The target is a tail terminator from a marine sediment metagenome.

Target sequence: MAYANVAYETFLTGMETILREEFKGSASVYIAEIPEAQTGIAIRLWYLGFEAVDPPFLAVAQEYRHSAEVIVSLPEGDEIVETIDARLEFMSRALRILNDNKNYSPSSVYKWHDGVGDEGEKQEPEIDAETGLKIKEEGWRFIYSATVTEPIA

Starting binder sequence: HSIYVPQETLNEFALKFVEKHPEYFFFVVDLGRDEYYYELMDQIIDEEKEFDLEIVRKVAEENGIDEDDFLEFLKLFKRDLQEFLKEKNQ

This is the structural model for those sequences.
Amino acid sequence: MAYANVAYETFLTGMETILREEFKGSASVYIAEIPEAQTGIAIRLWYLGFEAVDPPFLAVAQEYRHSAEVIVSLPEGDEIVETIDARLEFMSRALRILNDNKNYSPSSVYKWHDGVGDEGEKQEPEIDAETGLKIKEEGWRFIYSATVTEPIA
Amino acid sequence: HSIYVPQETLNEFALKFVEKHPEYFFFVVDLGRDEYYYELMDQIIDEEKEFDLEIVRKVAEENGIDEDDFLEFLKLFKRDLQEFLKEKNQ
Repeated sequence: MAYANVAYETFLTGMETILREEFKGSASVYIAEIPEAQTGIAIRLWYLGFEAVDPPFLAVAQEYRHSAEVIVSLPEGDEIVETIDARLEFMSRALRILNDNKNYSPSSVYKWHDGVGDEGEKQEPEIDAETGLKIKEEGWRFIYSATVTEPIA
Repeated sequence: HSIYVPQETLNEFALKFVEKHPEYFFFVVDLGRDEYYYELMDQIIDEEKEFDLEIVRKVAEENGIDEDDFLEFLKLFKRDLQEFLKEKNQ
């Protein structure tokens, strides 16, 4: 309900803030799948859900482990750096800056801890055979997870 | 010699404490998550024990907290808990 929704917003908007500050104009950062014309390197965040974790010994807070997929992609058909090194460089920077913020506190009432990304992998493009629409862009992806602390009601 | 306080009692107090002192909310969370929880809580529960400053420093550093601020919190938490326990045992 309301507390779960707040934790979701804290996690995703925190990632967005961290990434936008790192990349500024070098890449665009988006939360969720939003249709748009992509003119440069994009970093997209897809929320994957949460799970309960063991609470602190003093029961004043509850904690959930949140996960999101981070996808670095290039625009289709645009002139971009000809090497795949640009995607790997941006993916590596994204992973590094999120891991450098493994304990992130956007406010006095919410923070996350134990933020970590996996090693990542190449994402192959995927087209829906029935519609002909692209449902996955070519790019690189990793999963970032963090434990978000929130007050008990 | 050891002093026993049920965890339910500690949780009841902690909720009242963070209500009264919202600025210490994350200090209480961090105390309750730390590997030194039992050592620090023993020093909090036993009015006669002093805080082990080496442990206080380690916990503060591991949680990114100013050591002097954390110690001040611990002293207040202990004082309030001791008052709470005396009233509850009436």

All structures and binding effects here are model predictions, and experiments might show otherwise.

## Round 1

The binder's Val28, in helix 2, rests against the target's Leu58 and Val60. What does Val28 to Leu do for recognition of the target?

Prediction: Recognition suffers. Leucine keeps both partners, but the binder's Leu31 loses target Leu58, suggesting that extra bulk disturbs the packing. The starting design remains the reference.

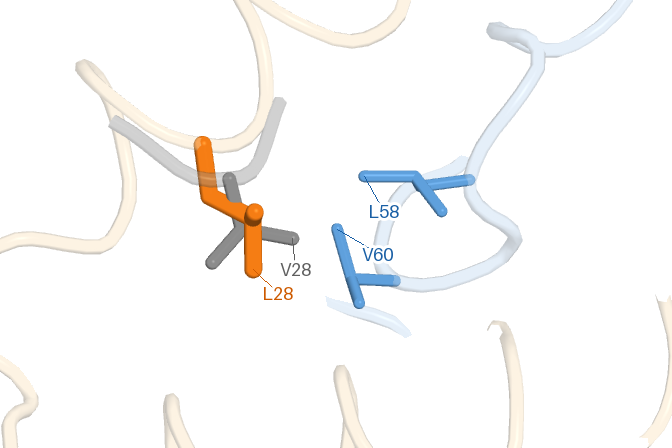
Val28 to Leu beside Leu58 and Val60, with the old side chain gray, the new one orange and target residues blue. These views use one predicted model apiece and draw its polar contacts as dashes; the discussion ignores those that don't recur across predictions.

## Round 2

Binder Phe25, in helix 2, touches target Val60, Ala61 and Pro151; binder Glu62, in helix 4, has no lasting contact. How do Phe25 to Tyr and Glu62 to Lys change affinity?

Prediction: They probably raise it, and both are carried forward. Tyr25 hydrogen-bonds to the target's Val60 backbone and packs against Val60 and Val109, while Lys62 grazes target Asn103 and Asp114. Binder Arg33 gains a salt bridge to Asp114. The added polar contacts may explain the gain, though neither mutation is tested alone.

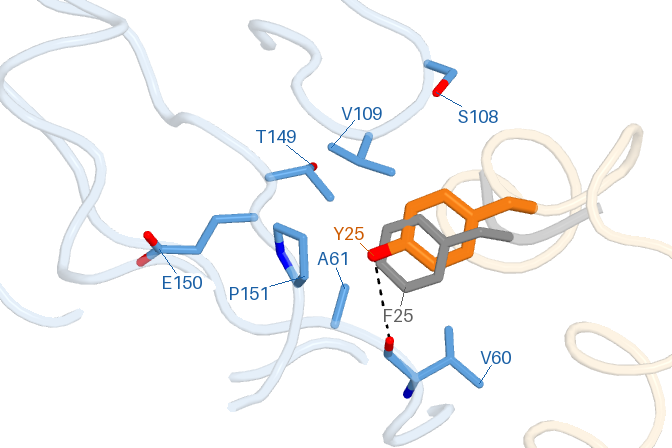
Phe25 to Tyr near target Val60, Ala61, Val109 and Pro151.

## Round 3

Binder Gly32, in helix 2, forms a backbone-to-backbone hydrogen bond with target Phe57. Which binds more strongly, Gly32 to Ser or the reference?

Prediction: They look equivalent, so the reference stays. Serine adds hydrogen bonds to the target's Phe57 and Leu58 backbone, but binder Leu31 loses Leu58, perhaps cancelling the benefit.

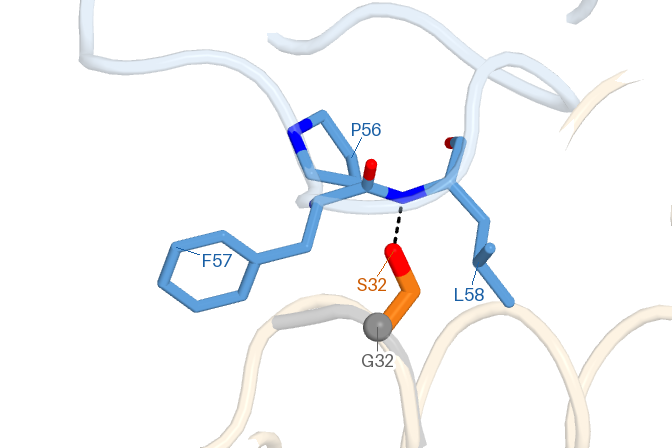
Gly32 to Ser beside target Pro56, Phe57 and Leu58.

## Round 4

The binder's Asn11 hydrogen-bonds to the target's Ala59 backbone. Its Asp30 forms a salt bridge with target Lys111, and its Arg33 with Glu63 and Asp114. True or false: Asn11 to Leu, Asp30 to Asn and Arg33 to Pro together favor binding.

Prediction: False; they strongly disfavor it and are dropped. No reliable bound arrangement emerges. Removing both charges and putting proline in a helix are plausible causes.

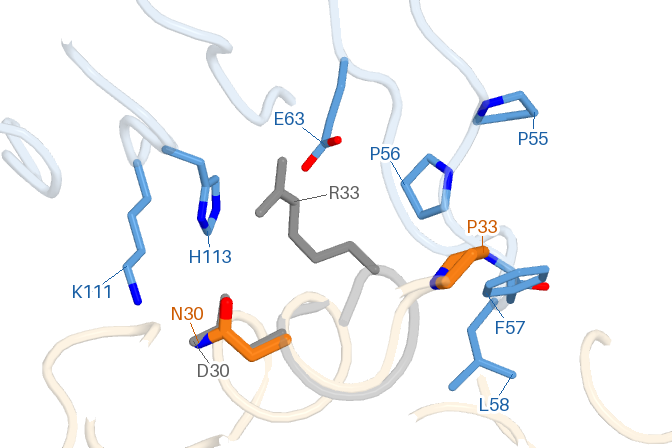
Arg33 to Pro and Asp30 to Asn, overlaid on the earlier pose, near target Glu63, Lys111 and His113.

## Round 5

Binder Leu15, in helix 1, leans on target Val60. Does Leu15 to Asn help or hurt?

Prediction: Neither, and leucine stays. Asparagine hydrogen-bonds to the target's Ala59 backbone instead, apparently an even trade.

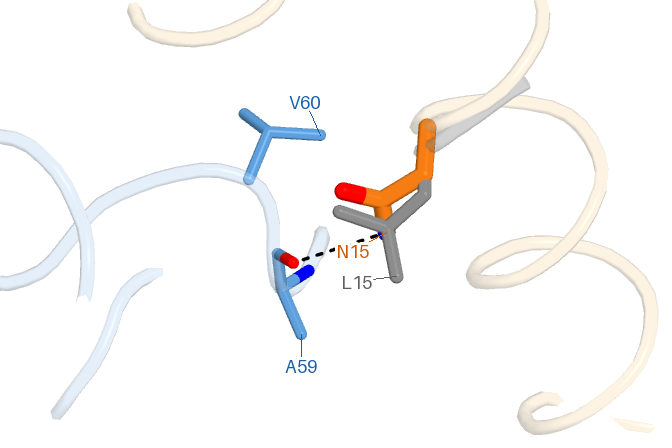
Leu15 to Asn beside target Ala59 and Val60.

## Round 6

Binder Phe26, in helix 2, lies along the target's Ser108 to Lys111 stretch, while Leu15 touches target Val60 and Asp30 pairs with Lys111. Could you say whether combining Leu15 to Asn, Phe26 to Leu and Asp30 to Ile is favorable?

Prediction: No, highly unfavorable; the reference stands. Asn15 again bonds to target Ala59, Leu26 reaches only Ser108 and Val109, and Ile30 touches Lys111 without balancing its charge. Asn15 was neutral alone, so suspicion falls on the other two, especially the lost salt bridge.

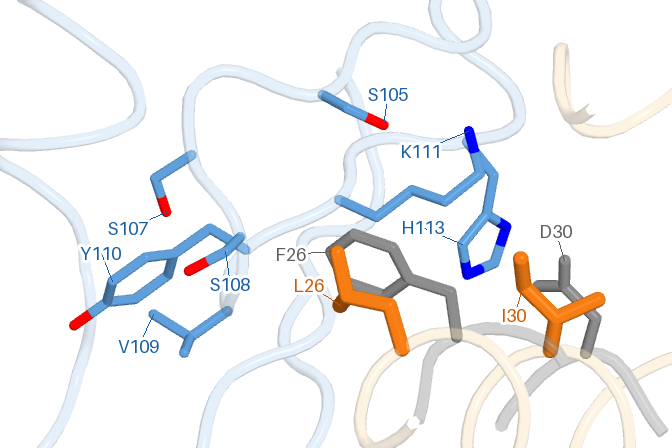
Phe26 to Leu and Asp30 to Ile near target Ser108, Val109 and Lys111.

## Round 7

Binder Thr9, in helix 1, has no lasting target contact, Phe26 covers the target's Ser108 to Lys111, and Gly32 bonds to target Phe57. How is recognition affected by Thr9 to Ser, Phe26 to Leu and Gly32 to Ser?

Prediction: Recognition improves, and all three join the reference. Leu26 fits against target Ser108, Val109 and Lys111. Ser32 adds backbone hydrogen bonds and touches Pro56 and Leu58, while Ser9 stays clear. Ser32 was neutral alone, so the gain may need the combination. Leucine's acceptance here points further toward Ile30 in round 6.

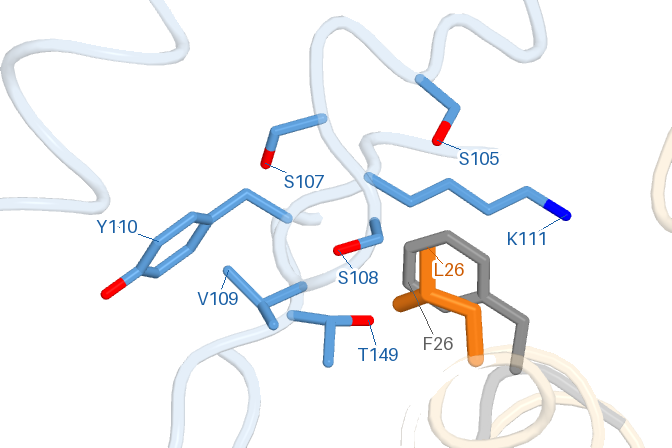
Phe26 to Leu along target Ser108, Val109, Tyr110 and Lys111.

## Round 8

Binder Leu15 touches target Val60, Arg33 pairs with target Glu63, and Tyr37, in helix 3, covers target Phe57 and Leu58. What happens to affinity with Leu15 to Phe, Arg33 to Tyr and Tyr37 to Ala?

Prediction: It probably falls sharply, so none is kept. Phe15 adds target Ala59, and Tyr33 hydrogen-bonds to Gln62 and the Glu63 backbone, but the salt bridge disappears and Ala37 misses Leu58. The new contacts seem poor compensation.

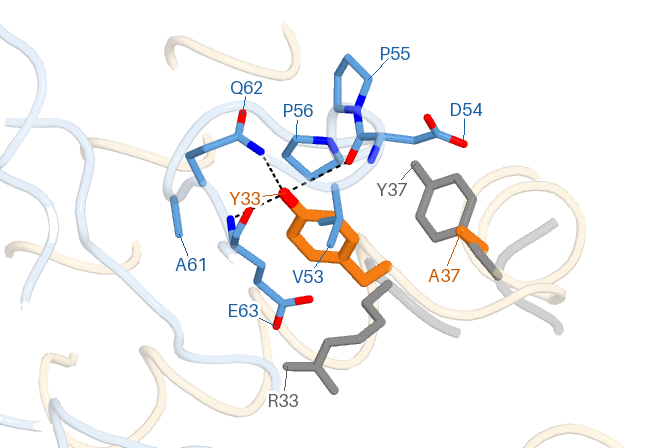
Arg33 to Tyr and Tyr37 to Ala near target Val53, Pro56, Gln62 and Glu63.

## Round 9

Binder Leu26 and Asp30 both meet target Lys111, and Ser32 bonds to the target's Phe57 and Leu58 backbone. Which binds more strongly, the reference or a variant with Leu26 to Glu, Asp30 to Trp and Ser32 to Val?

Prediction: The reference, by far, and it stays. The variant finds no convincing placement, perhaps because it gives up nonpolar packing, a salt bridge and a hydroxyl at once.

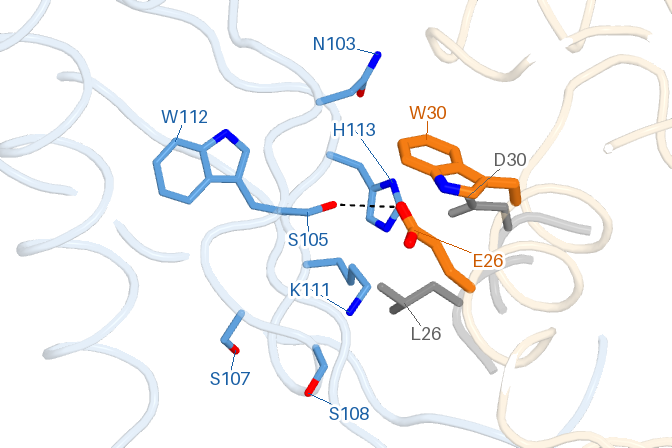
Leu26 to Glu and Asp30 to Trp near target Ser108, Lys111 and His113.

## Round 10

Binder Leu26 nestles against target Ser108, Val109 and Lys111. True or false: Leu26 to Ala favors binding.

Prediction: False; it greatly weakens binding and is discarded. Alanine only brushes target Ser108 and Lys111, and binder Val29 and Arg33 also lose packing. A methyl group seems too small to seat this helix.

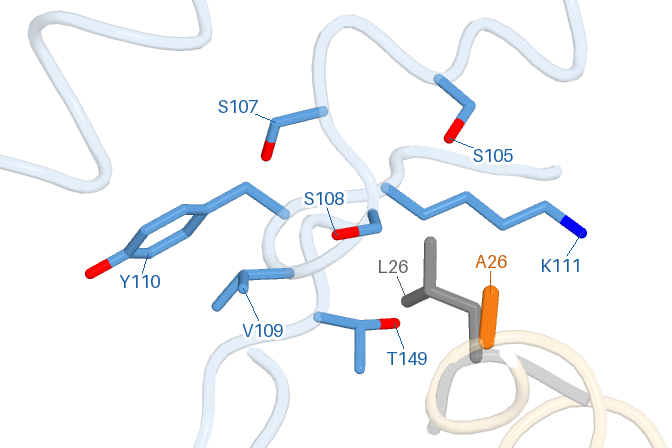
Leu26 to Ala facing target Ser108, Val109 and Lys111.

## Round 11

Binder Tyr25 bonds to the target's Val60 backbone, and Leu26 contacts target Ser108, Val109 and Lys111. Do Tyr25 to Phe and Leu26 to Lys help or hurt?

Prediction: They hurt, leaving the reference unchanged. Phe25 still packs but lacks the hydrogen bond, Lys26 merely skims target Ser105, and binder Asp30 loses its salt bridge. A positive charge may be unwelcome so near target Lys111.

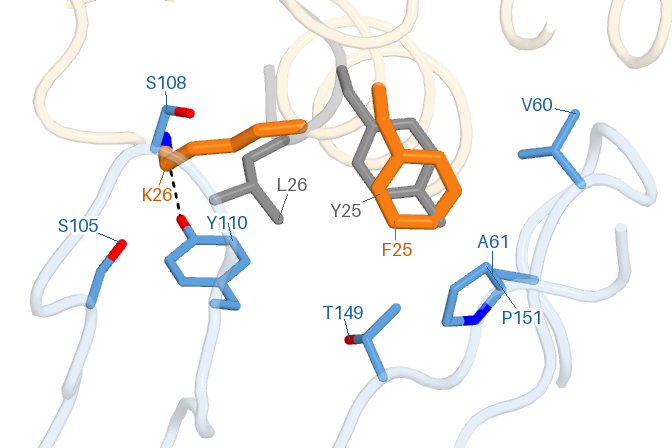
Tyr25 to Phe and Leu26 to Lys near target Val60, Ser105 and Pro151.

## Round 12

Binder Leu26 sits by target Val109, while Arg33 engages target Glu63 and His113. Would you call Leu26 to Tyr with Arg33 to His a favorable change?

Prediction: No, very unfavorable; both are dropped. Tyr26 hydrogen-bonds to the target's Val109 backbone and His33 to Glu63 and His113, but the salt bridge goes. Shorter, mostly uncharged histidine may be a weak substitute for arginine.

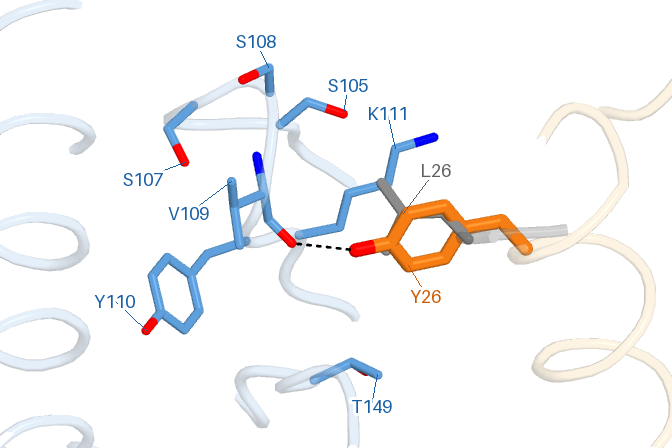
Leu26 to Tyr near target Val109, Lys111 and Thr149.

## Round 13

Binder Ser32 grips the target's Phe57 and Leu58 backbone; Glu50, in a binder loop, has no lasting contact. How does recognition respond to Ser32 to Gly and Glu50 to Pro?

Prediction: It suffers badly, with no dependable pose, and the reference holds. Glycine served in earlier designs, so proline may distort the binder, or serine may matter more now.

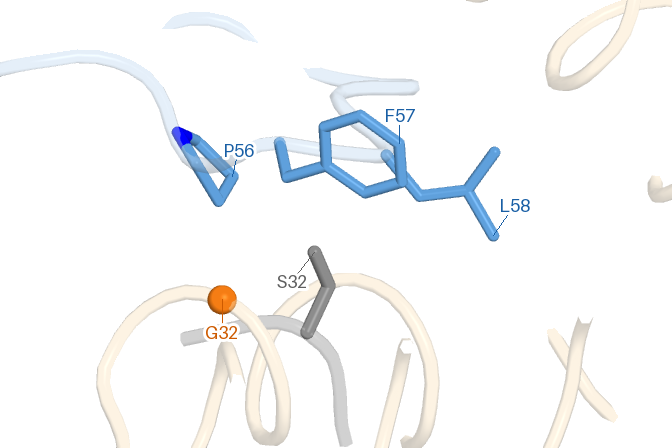
Ser32 to Gly beside target Pro56, Phe57 and Leu58.

## Round 14

Binder Gln7, in helix 1, hydrogen-bonds to the target's Phe57 backbone. How does Gln7 to Thr change affinity?

Prediction: It probably raises it, and this variant becomes the reference. Threonine makes no lasting target contact, so the contacts do not explain the gain.

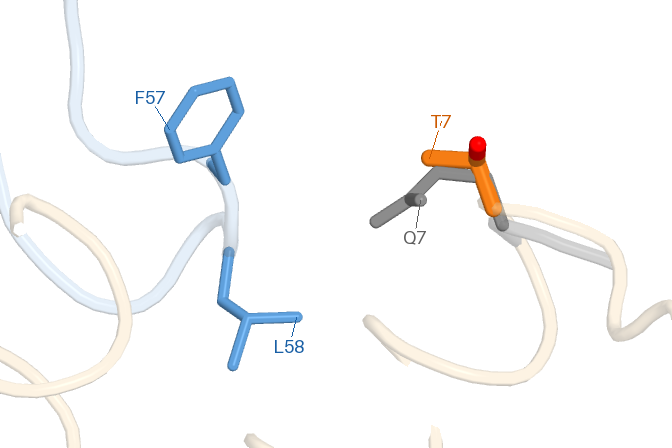
Gln7 to Thr near target Phe57 and Leu58.

## Round 15

Binder Tyr25 bonds to target Val60, Arg33 pairs with target Glu63 and Asp114, and Tyr37 covers target Phe57 and Leu58. How does a variant with Tyr25 to Phe, Arg33 to Ser and Tyr37 to Phe rank against the reference?

Prediction: The reference binds far more strongly and is retained. Both phenylalanines pack well, but the Val60 hydrogen bond is gone and Ser33 just grazes target Pro56. The missing salt bridges are the likeliest cause.

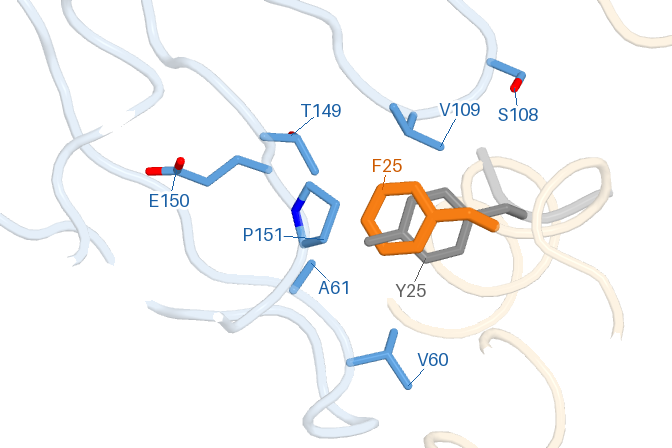
Tyr25 to Phe near target Val60, Ala61, Thr149 and Pro151.

## Round 16

Binder Leu26 meets target Ser108, Val109 and Lys111, Arg33 pairs with target Glu63 and Asp114, and loop residue Asp34 brushes target Phe57. True or false: Leu26 to Phe, Arg33 to Asn and Asp34 to Glu favor binding.

Prediction: False; they disfavor it heavily and are rejected. Phe26 regains target Tyr110 and Glu34 changes little, but Asn33 offers Glu63 only a hydrogen bond. Losing arginine again looks costly.

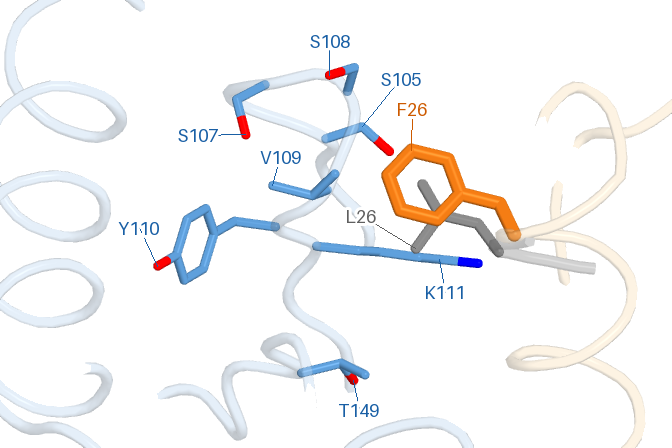
Leu26 to Phe along target Ser108, Val109, Tyr110 and Lys111.

## Round 17

Binder Tyr25 bonds to target Val60, Asp30 pairs with target Lys111, and Lys62 skims target Asn103 and Asp114. Do Tyr25 to Met, Asp30 to Thr and Lys62 to Ser help or hurt?

Prediction: They hurt severely and are not kept. No trustworthy complex emerges, plausibly because a hydrogen bond and a salt bridge vanish together.

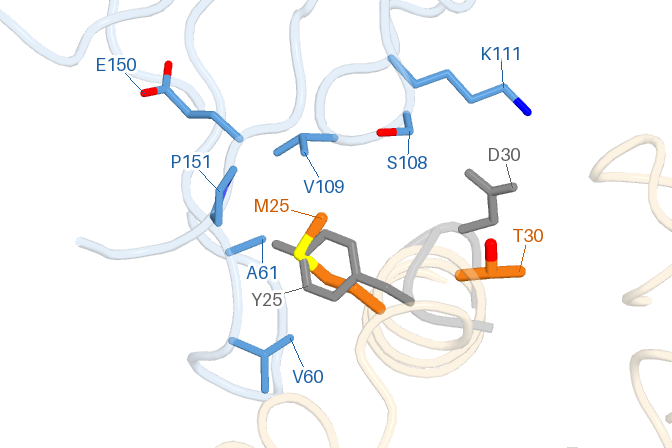
Tyr25 to Met and Asp30 to Thr near target Val60, Val109 and Lys111.

## What the predictions favor

The best design comes from round 14 and is predicted to bind far better than the start. It carries Thr7, Ser9, Tyr25, Leu26, Ser32 and Lys62.

Final sequence: HSIYVPTESLNEFALKFVEKHPEYYLFVVDLSRDEYYYELMDQIIDEEKEFDLEIVRKVAEKNGIDEDDFLEFLKLFKRDLQEFLKEKNQ

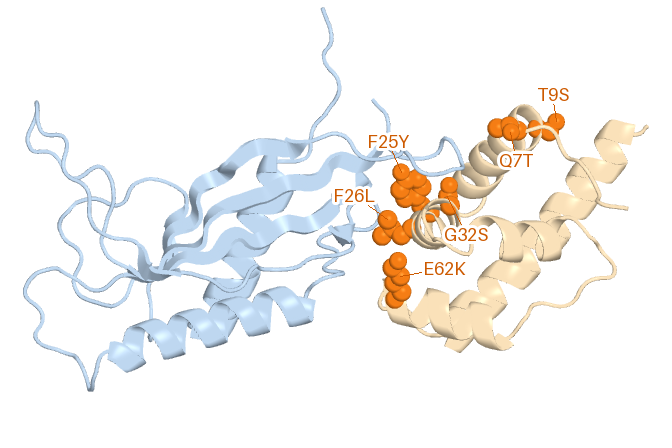
The final complex, with the target pale blue, the binder pale orange and side chains that differ from the start as orange spheres.

The predictions favor a binder that covers the target's Phe57 to Val60 loop with nonpolar side chains and hydrogen-bonds to its backbone. Binder Tyr37 and Tyr38 supply aromatic cover, while Asn11, Tyr25 and Ser32 supply hydrogen bonds. Position 28 prefers compact valine to leucine, and position 15 accepts leucine or asparagine.

Position 26 appears to need a substantial hydrophobic side chain, such as leucine, against the target's Ser108 to Lys111 stretch. Nearby, the predictions favor complementary charges: binder Asp30 for target Lys111, and binder Arg33 for target Glu63 and Asp114. Every variant replacing either fares far worse, although always alongside other mutations. Avoid shrinking or charging position 26, and avoid trading those salt bridges for packing or neutral hydrogen bonds.